Student: The target is ApaG, a protein annotated for cobalt and magnesium efflux, from the Bacteroidota/Chlorobiota group. Its sequence, possibly a single domain, is MYQQTFIEISYDISVEVKPLYLEEESSPVAGKHVFAYFITIRNMSDQPVQLLKRHWEISDSIGEQYNVDGDGVIGKQPVIEPNGEHSYNSFCVLKSYKGSMKGYYLMEREDGTDIKVRIPEFRLVSHMLN

The starting design, a 79-residue minibinder, is DLFFSNTESDFNPEFIKELIEQLKEIRDNRPVDEETKKAIEKMIKLLEEGPEKVTQKQLFEFFFKLIDVFEPVVIKFFI

The predicted pose of the binder on its target:
Amino acid sequence: MYQQTFIEISYDISVEVKPLYLEEESSPVAGKHVFAYFITIRNMSDQPVQLLKRHWEISDSIGEQYNVDGDGVIGKQPVIEPNGEHSYNSFCVLKSYKGSMKGYYLMEREDGTDIKVRIPEFRLVSHMLN
Amino acid sequence: DLFFSNTESDFNPEFIKELIEQLKEIRDNRPVDEETKKAIEKMIKLLEEGPEKVTQKQLFEFFFKLIDVFEPVVIKFFI
């Protein structure tokens, strides 16, 4: 199956996302569609940044939308050095076979300023549509 | 194959503490069947006795099996 890569750069920090439908973990009859996503954050700026919070805006093709706000990513608030990176993976559950996610990370620069680093909008599409 | 790593994790202690608290809430206050309650108790024990030995794969597979039971936890900690 094709996997798309989505990327956005803001404040010289790139966010790369690779989504994947998890067929074995999904239950389409029960309206549960599990999507994994792999994220790599690269700091191309000249200051260390610390990831503090995440904000997600999640849309399901059945018309439902909801937000998630939380501290860190998978229990971590990494400091990403200049020219460094942080990768993690997680999952999202939709009630239909397609939807989308977008949002931002709230990060703090070493100089104490807060920035919202955009997460690219990426589509969550079950390969079962084919 | 699952794309999640089968390596040991290094989750921070506050994340583990909050996760255990939510699992205990479900075990104690929700109408879950006996098999589910036993699975929850086993995961709580693993997290309390050696959280560094629990892999991300083990943790996510635990939640995948019982997504309907754990949806609020999944939203809070994993999305």
């Amino acid at each position: 199956m094709y996997q798309q890569t989505f990327i956005e750069i803001s404040y010289d920090i790139s966010v790369e996302v690779k989504p994947l439908y998890l067929e074995e973990e999904s239950s389409p009859v029960a309206g549960k569609h599990v999507f994994a996503y792999f994220i790599t954050i690269r700091n191309m700026s000249d200051q260390p940044v610390q990831l503090l919070k995440r904000h997600w805006e999640i849309s399901d093709s059945i018309g439902e939308q909801y937000n998630v706000d939380g501290d860190g990513v998978i229990g971590k608030q990494p400091v990403i050095e200049p020219n460094g990176e942080h990768s993690y993976n997680s999952f999202c559950v939709l009630k239909s076979y397609k939807g989308s996610m977008k949002g931002y990370y709230l990060m703090e620069r070493e100089d104490g300023t807060d920035i919202k680093v955009r997460i690219p909008e990426f589509r969550l599409v079950s390969h079962m549509l084919n | 194959d699952l794309f999640f790593s089968n390596t040991e994790s290094d989750f921070n202690p506050e994340f583990i503490k909050e996760l255990i608290e939510q699992l205990k809430e479900i075990r104690d206050n929700r109408p879950v069947d006996e098999e589910t309650k036993k699975a929850i108790e086993k995961m709580i024990k693993l997290l309390e006795e050696g959280p560094e030995k629990v892999t991300q794969k083990q943790l996510f597979e635990f939640f995948f099996k019982l997504i309907d039971v754990f949806e609020p936890v999944v939203i809070k900690f994993f999305i």

Where does it sit?

Tutor: On a site made mostly of beta strands, including target residues N89 to V93, R54 and W56. Around them lie a loop running from I74 to Q77, loop residues L22 and K32, and helical E25. All the structures and binding effects here are predicted, and none is measured.

Student: In the first trial, does F77->L in the binder strengthen or weaken the complex?

Tutor: It is predicted to strengthen it, and becomes the current lead. In the binder's fourth helix, F77 only grazes target R54 and I74, and leucine grazes just R54. Elsewhere, the binder gains hydrogen bonds to target K32 and S27 while losing some packing on V93 and F91. The smaller side chain may let it settle differently.

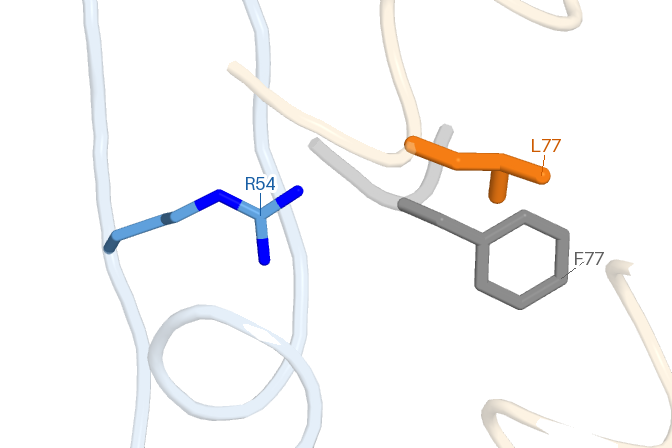
F77->L beside target R54, with the old side chain gray, the new one orange and target residues blue. The close-ups each come from a single predicted structure, whose polar contacts are dashed; the text counts only contacts that most of the models share.

Student: Would I79->K make it bind any differently from the current lead?

Tutor: Yes, more weakly, in the prediction. I79, the binder's last residue, packs against target W56, V68 and C92. Lysine adds a hydrogen bond to target Y66 but loses both the packing and a backbone hydrogen bond with W56. A charged tip probably suits this largely nonpolar patch poorly, and I79 stays.

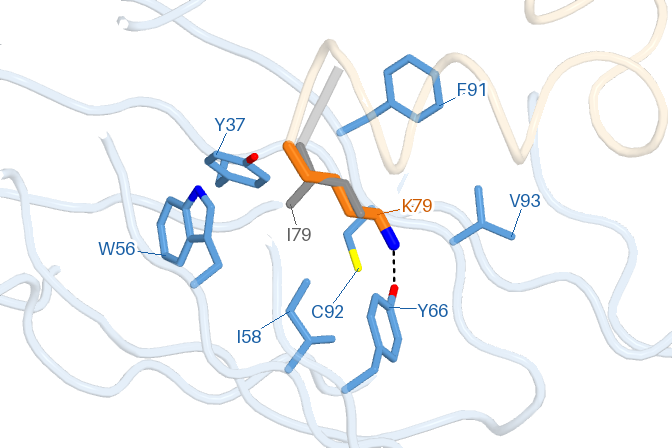
I79->K among target residues including W56, I58, Y66 and C92.

Student: True or false: F63->I would cost some binding.

Tutor: False; it gains predicted binding and joins F77->L in the current lead. In the third helix, F63 rests on target F91, which isoleucine hardly reaches, while binder F15 picks up target I74. Less bulk may help the neighbors fit, though the contacts do not establish that.

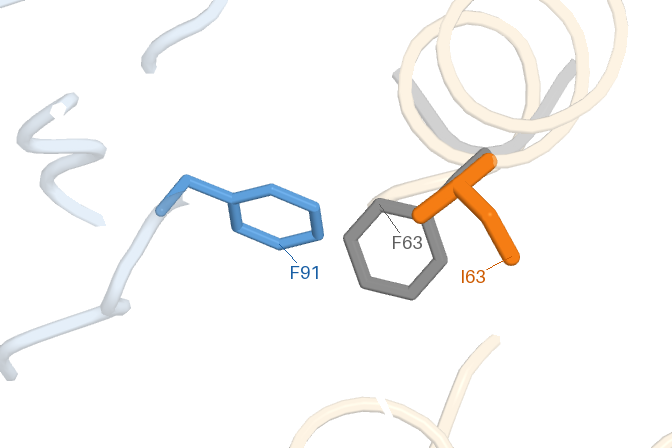
F63->I next to target F91.

Student: Does I79->L strengthen or weaken the complex?

Tutor: It weakens the modelled complex. Leucine keeps isoleucine's packing on target I58, V68 and C92 and adds backbone hydrogen bonds to Y37 and W56. However, it stops packing on W56, as lysine does, and binder K76 loses its backbone bond to target R54. Shape seems to matter here as well as hydrophobicity.

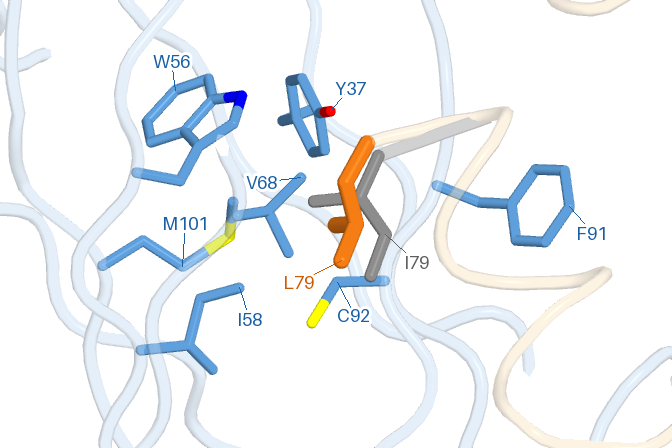
I79->L among target residues including W56, I58, V68 and C92.

Student: Would F3->Y change how it binds?

Tutor: Yes, it is expected to bind more weakly. In the binder's opening loop, F3 nestles among target L22, A36, F38, N89, S90 and F91, with a backbone hydrogen bond to N89. Tyrosine abandons all of these for packing and a hydrogen bond with target E25, which binder F4 stops touching. The hydroxyl may be hard to accommodate in the original spot.

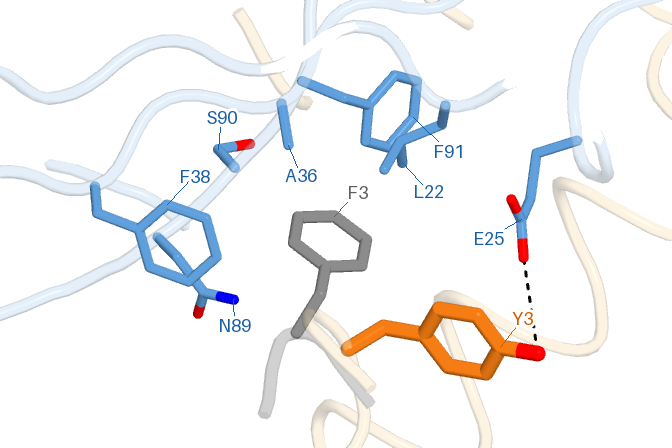
F3->Y with target residues including L22, E25, A36, F38 and F91.

Student: True or false: S9->G would cost some binding.

Tutor: True, predicted binding is lost. Neither residue makes a lasting target contact from this loop position, but binder F3, F4 and F15 each lose some packing. Glycine allows more backbone freedom, so it may loosen the segment that positions them.

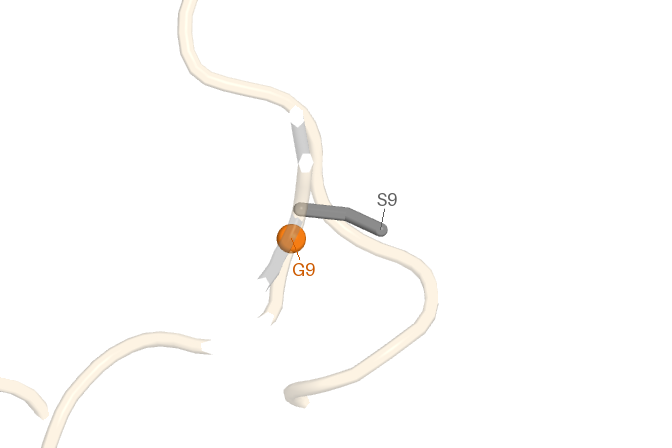
S9->G, with no target residue close enough to draw.

Student: Does E8->Y strengthen or weaken the complex?

Tutor: It weakens it greatly, by the prediction. E8, in the same binder loop, forms a salt bridge with target K76. Tyrosine leans on target Y88 instead, and binder F4 comes away from E25. The new aromatic contact appears to be a poor trade for the charge pair.

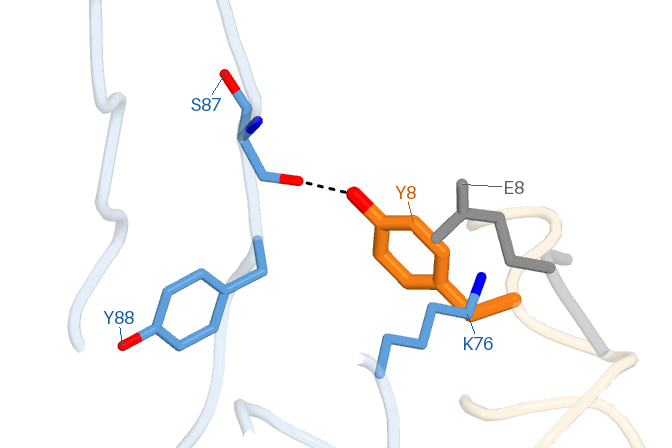
E8->Y near target K76, S87 and Y88.

Student: Would F3->M bind any differently from the current lead?

Tutor: Yes, the computed binding is weaker. Methionine holds none of phenylalanine's contacts, including those with target L22, A36, F38 and F91. It is nonpolar, but a flexible chain probably cannot fill the space as a flat ring does.

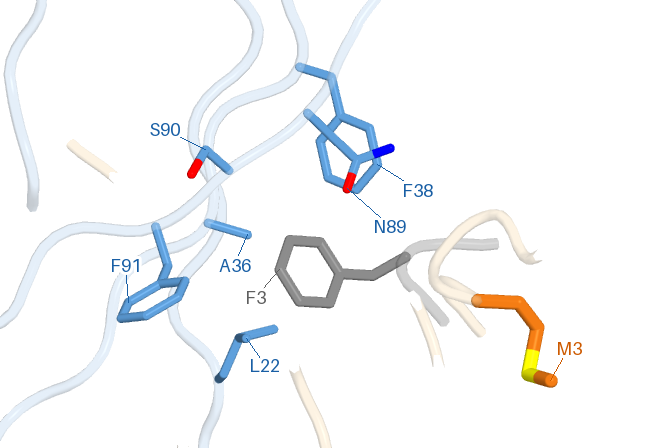
F3->M with target residues including L22, A36, F38 and F91.

Student: True or false: F70->Q would cost some binding.

Tutor: True, and the predicted loss is large. In the loop after the third helix, neither residue touches the target consistently, and the only change is that binder I67 gains packing on target K32. The contacts do not explain the result. Perhaps the ring supports the binder's own fold.

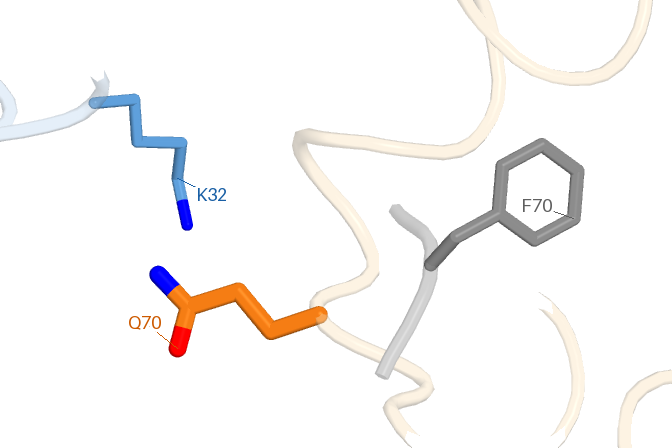
F70->Q near target K32.

Student: Does F15->N strengthen or weaken the complex?

Tutor: The prediction has it much weaker. From the first helix, F15 lies against target I74 and G75. Small, polar asparagine makes no stable contact, and binder L77 also loses a backbone hydrogen bond to target R54. This target loop seems to need a broad nonpolar partner.

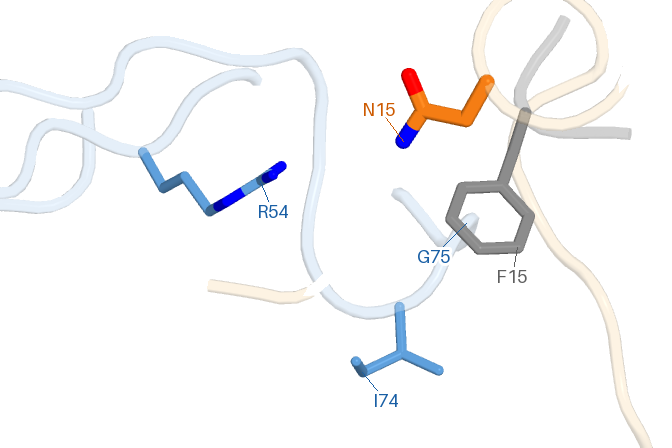
F15->N near target R54, I74 and G75.

Student: Would F3->L make a difference to binding?

Tutor: Yes, weaker binding is predicted. Leucine still packs on target L22 and N89 but gives up A36, F38, S90, F91 and the backbone bond to N89. Taken with tyrosine and methionine, this suggests that the spot fits a plain aromatic ring best, so F3 stays.

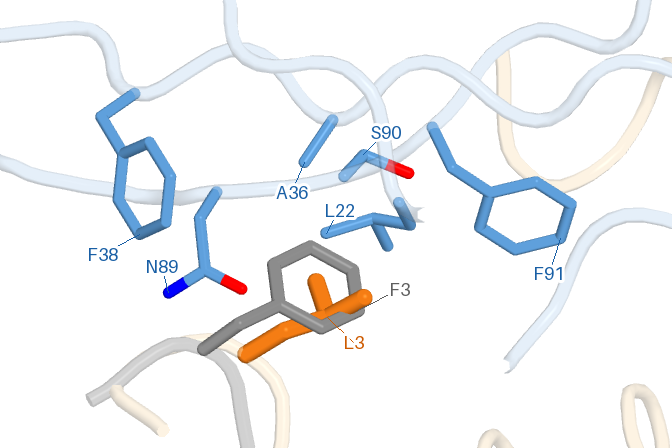
F3->L with target residues including L22, A36, F38 and N89.

Student: True or false: F4->Y would cost some binding.

Tutor: False; predicted binding improves, and the substitution is carried into the current lead. F4 packs on target E25. Tyrosine keeps that contact and adds a hydrogen bond to it, although binder F3 loses touch with target S90. The hydroxyl probably helps because the ring is already beside an acceptor, whereas at position 3 reaching E25 means leaving other partners.

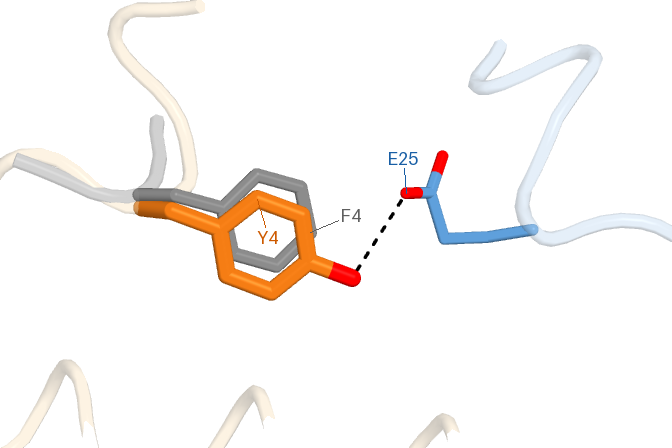
F4->Y beside target E25.

Student: Does E49->N strengthen or weaken the complex?

Tutor: It weakens it in the model. Neither residue has a steady target contact from this position in the second helix. Binder F3 reshuffles its contacts and Y4 loses packing on target E25, but the link is unclear. Asparagine is less suited to helices than glutamate, so the effect may come through the fold.

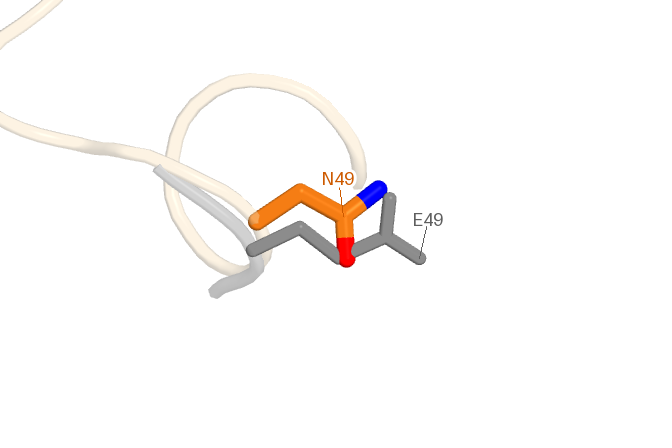
E49->N, with no target residue near enough to show.

Student: Would F60->K bind any differently from the current lead?

Tutor: Yes, far more weakly, according to the prediction. F60, in the third helix, covers target S90 and F91. Lysine hydrogen-bonds to target N89 instead, the binder shifts on the target, and its F3 loses L22, A36 and the backbone bond to N89. The ring at 60 likely helps fix the whole orientation.

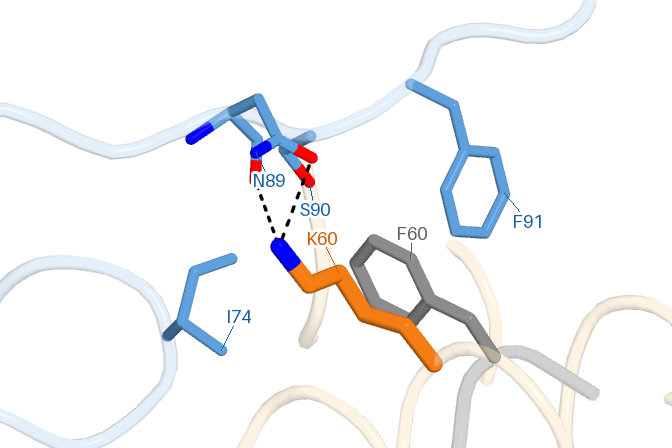
F60->K near target I74, N89, S90 and F91.

Student: True or false: N12->T would cost some binding.

Tutor: True, a great deal of predicted binding goes. Threonine keeps this loop residue's packing and hydrogen bonds with target G75, while binder S9 loses a backbone bond to target K76. That hardly accounts for so large a drop. Branching close to the backbone may strain the loop.

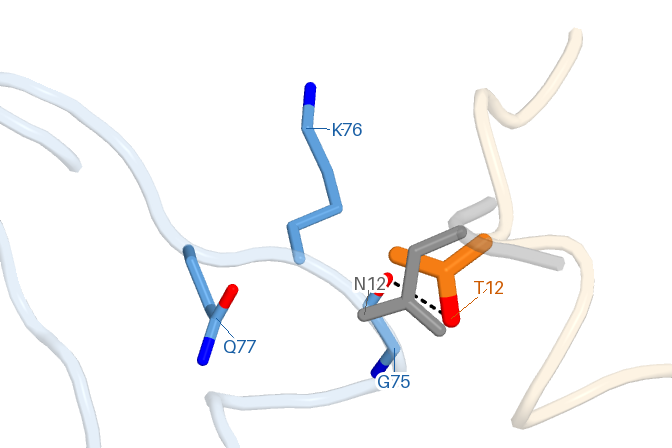
N12->T beside target G75, K76 and Q77.

Student: Does I75->V strengthen or weaken the complex?

Tutor: It does neither, with predicted binding about the same. Both residues pack on target F91 from the fourth helix. Elsewhere, new packing on target V93 and I74 comes with lost contacts to G75, K76 and K32. Either branched, nonpolar side chain seems adequate, and the current lead keeps I75.

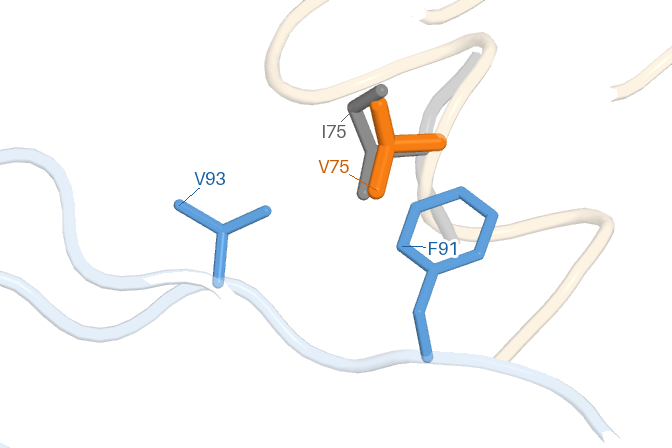
I75->V near target F91 and V93.

Student: Would I63->Q change how it binds?

Tutor: Yes, it is expected to bind much more weakly. Glutamine packs on target F91, which isoleucine only brushes, so closer contact is not enough. Phenylalanine also packs there and ranks below isoleucine. The position probably prefers a compact nonpolar residue, with a partly buried amide being especially costly.

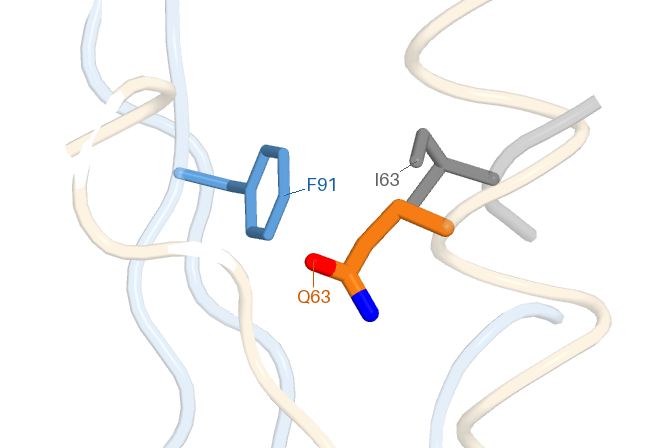
I63->Q next to target F91.

Student: Which design is best overall?

Tutor: The one carrying F4->Y+F63->I+F77->L. Its predicted binding is far better than the starting design's, and its interface is modelled with confidence. Its sequence is DLFYSNTESDFNPEFIKELIEQLKEIRDNRPVDEETKKAIEKMIKLLEEGPEKVTQKQLFEFIFKLIDVFEPVVIKLFI

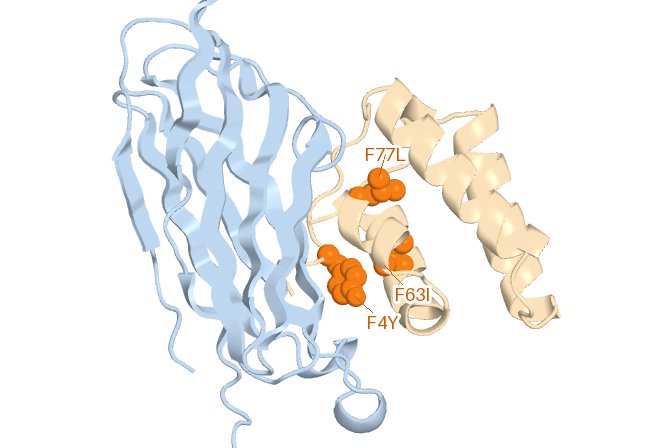
The whole final complex, with the target pale blue, the binder pale orange and side chains that differ from the start as orange spheres.

Student: What does this target want from a binder?

Tutor: The predictions favor nonpolar cover around target F91, supplied by binder F3, F60, F64, I75 and F78, although F64 and F78 are untested. Phenylalanine does best at 3 and 60, and valine can serve at 75. They also favor isoleucine at 79 against target W56, and phenylalanine at 15 against the loop around target G75.

Polar groups are favored where they meet a partner without sacrificing packing: binder Y4 with target E25, binder E8 with target K76, and binder N12 with target G75. At 63 and 77, isoleucine and leucine respectively are preferred to phenylalanine.

The predictions argue against polar or charged replacements at binder positions 15, 60, 63, 70 and 79, and against trading packing for extra hydrogen bonds. They also favor keeping binder S9, E49 and F70, a reminder that a residue with little direct contact is not necessarily free to change.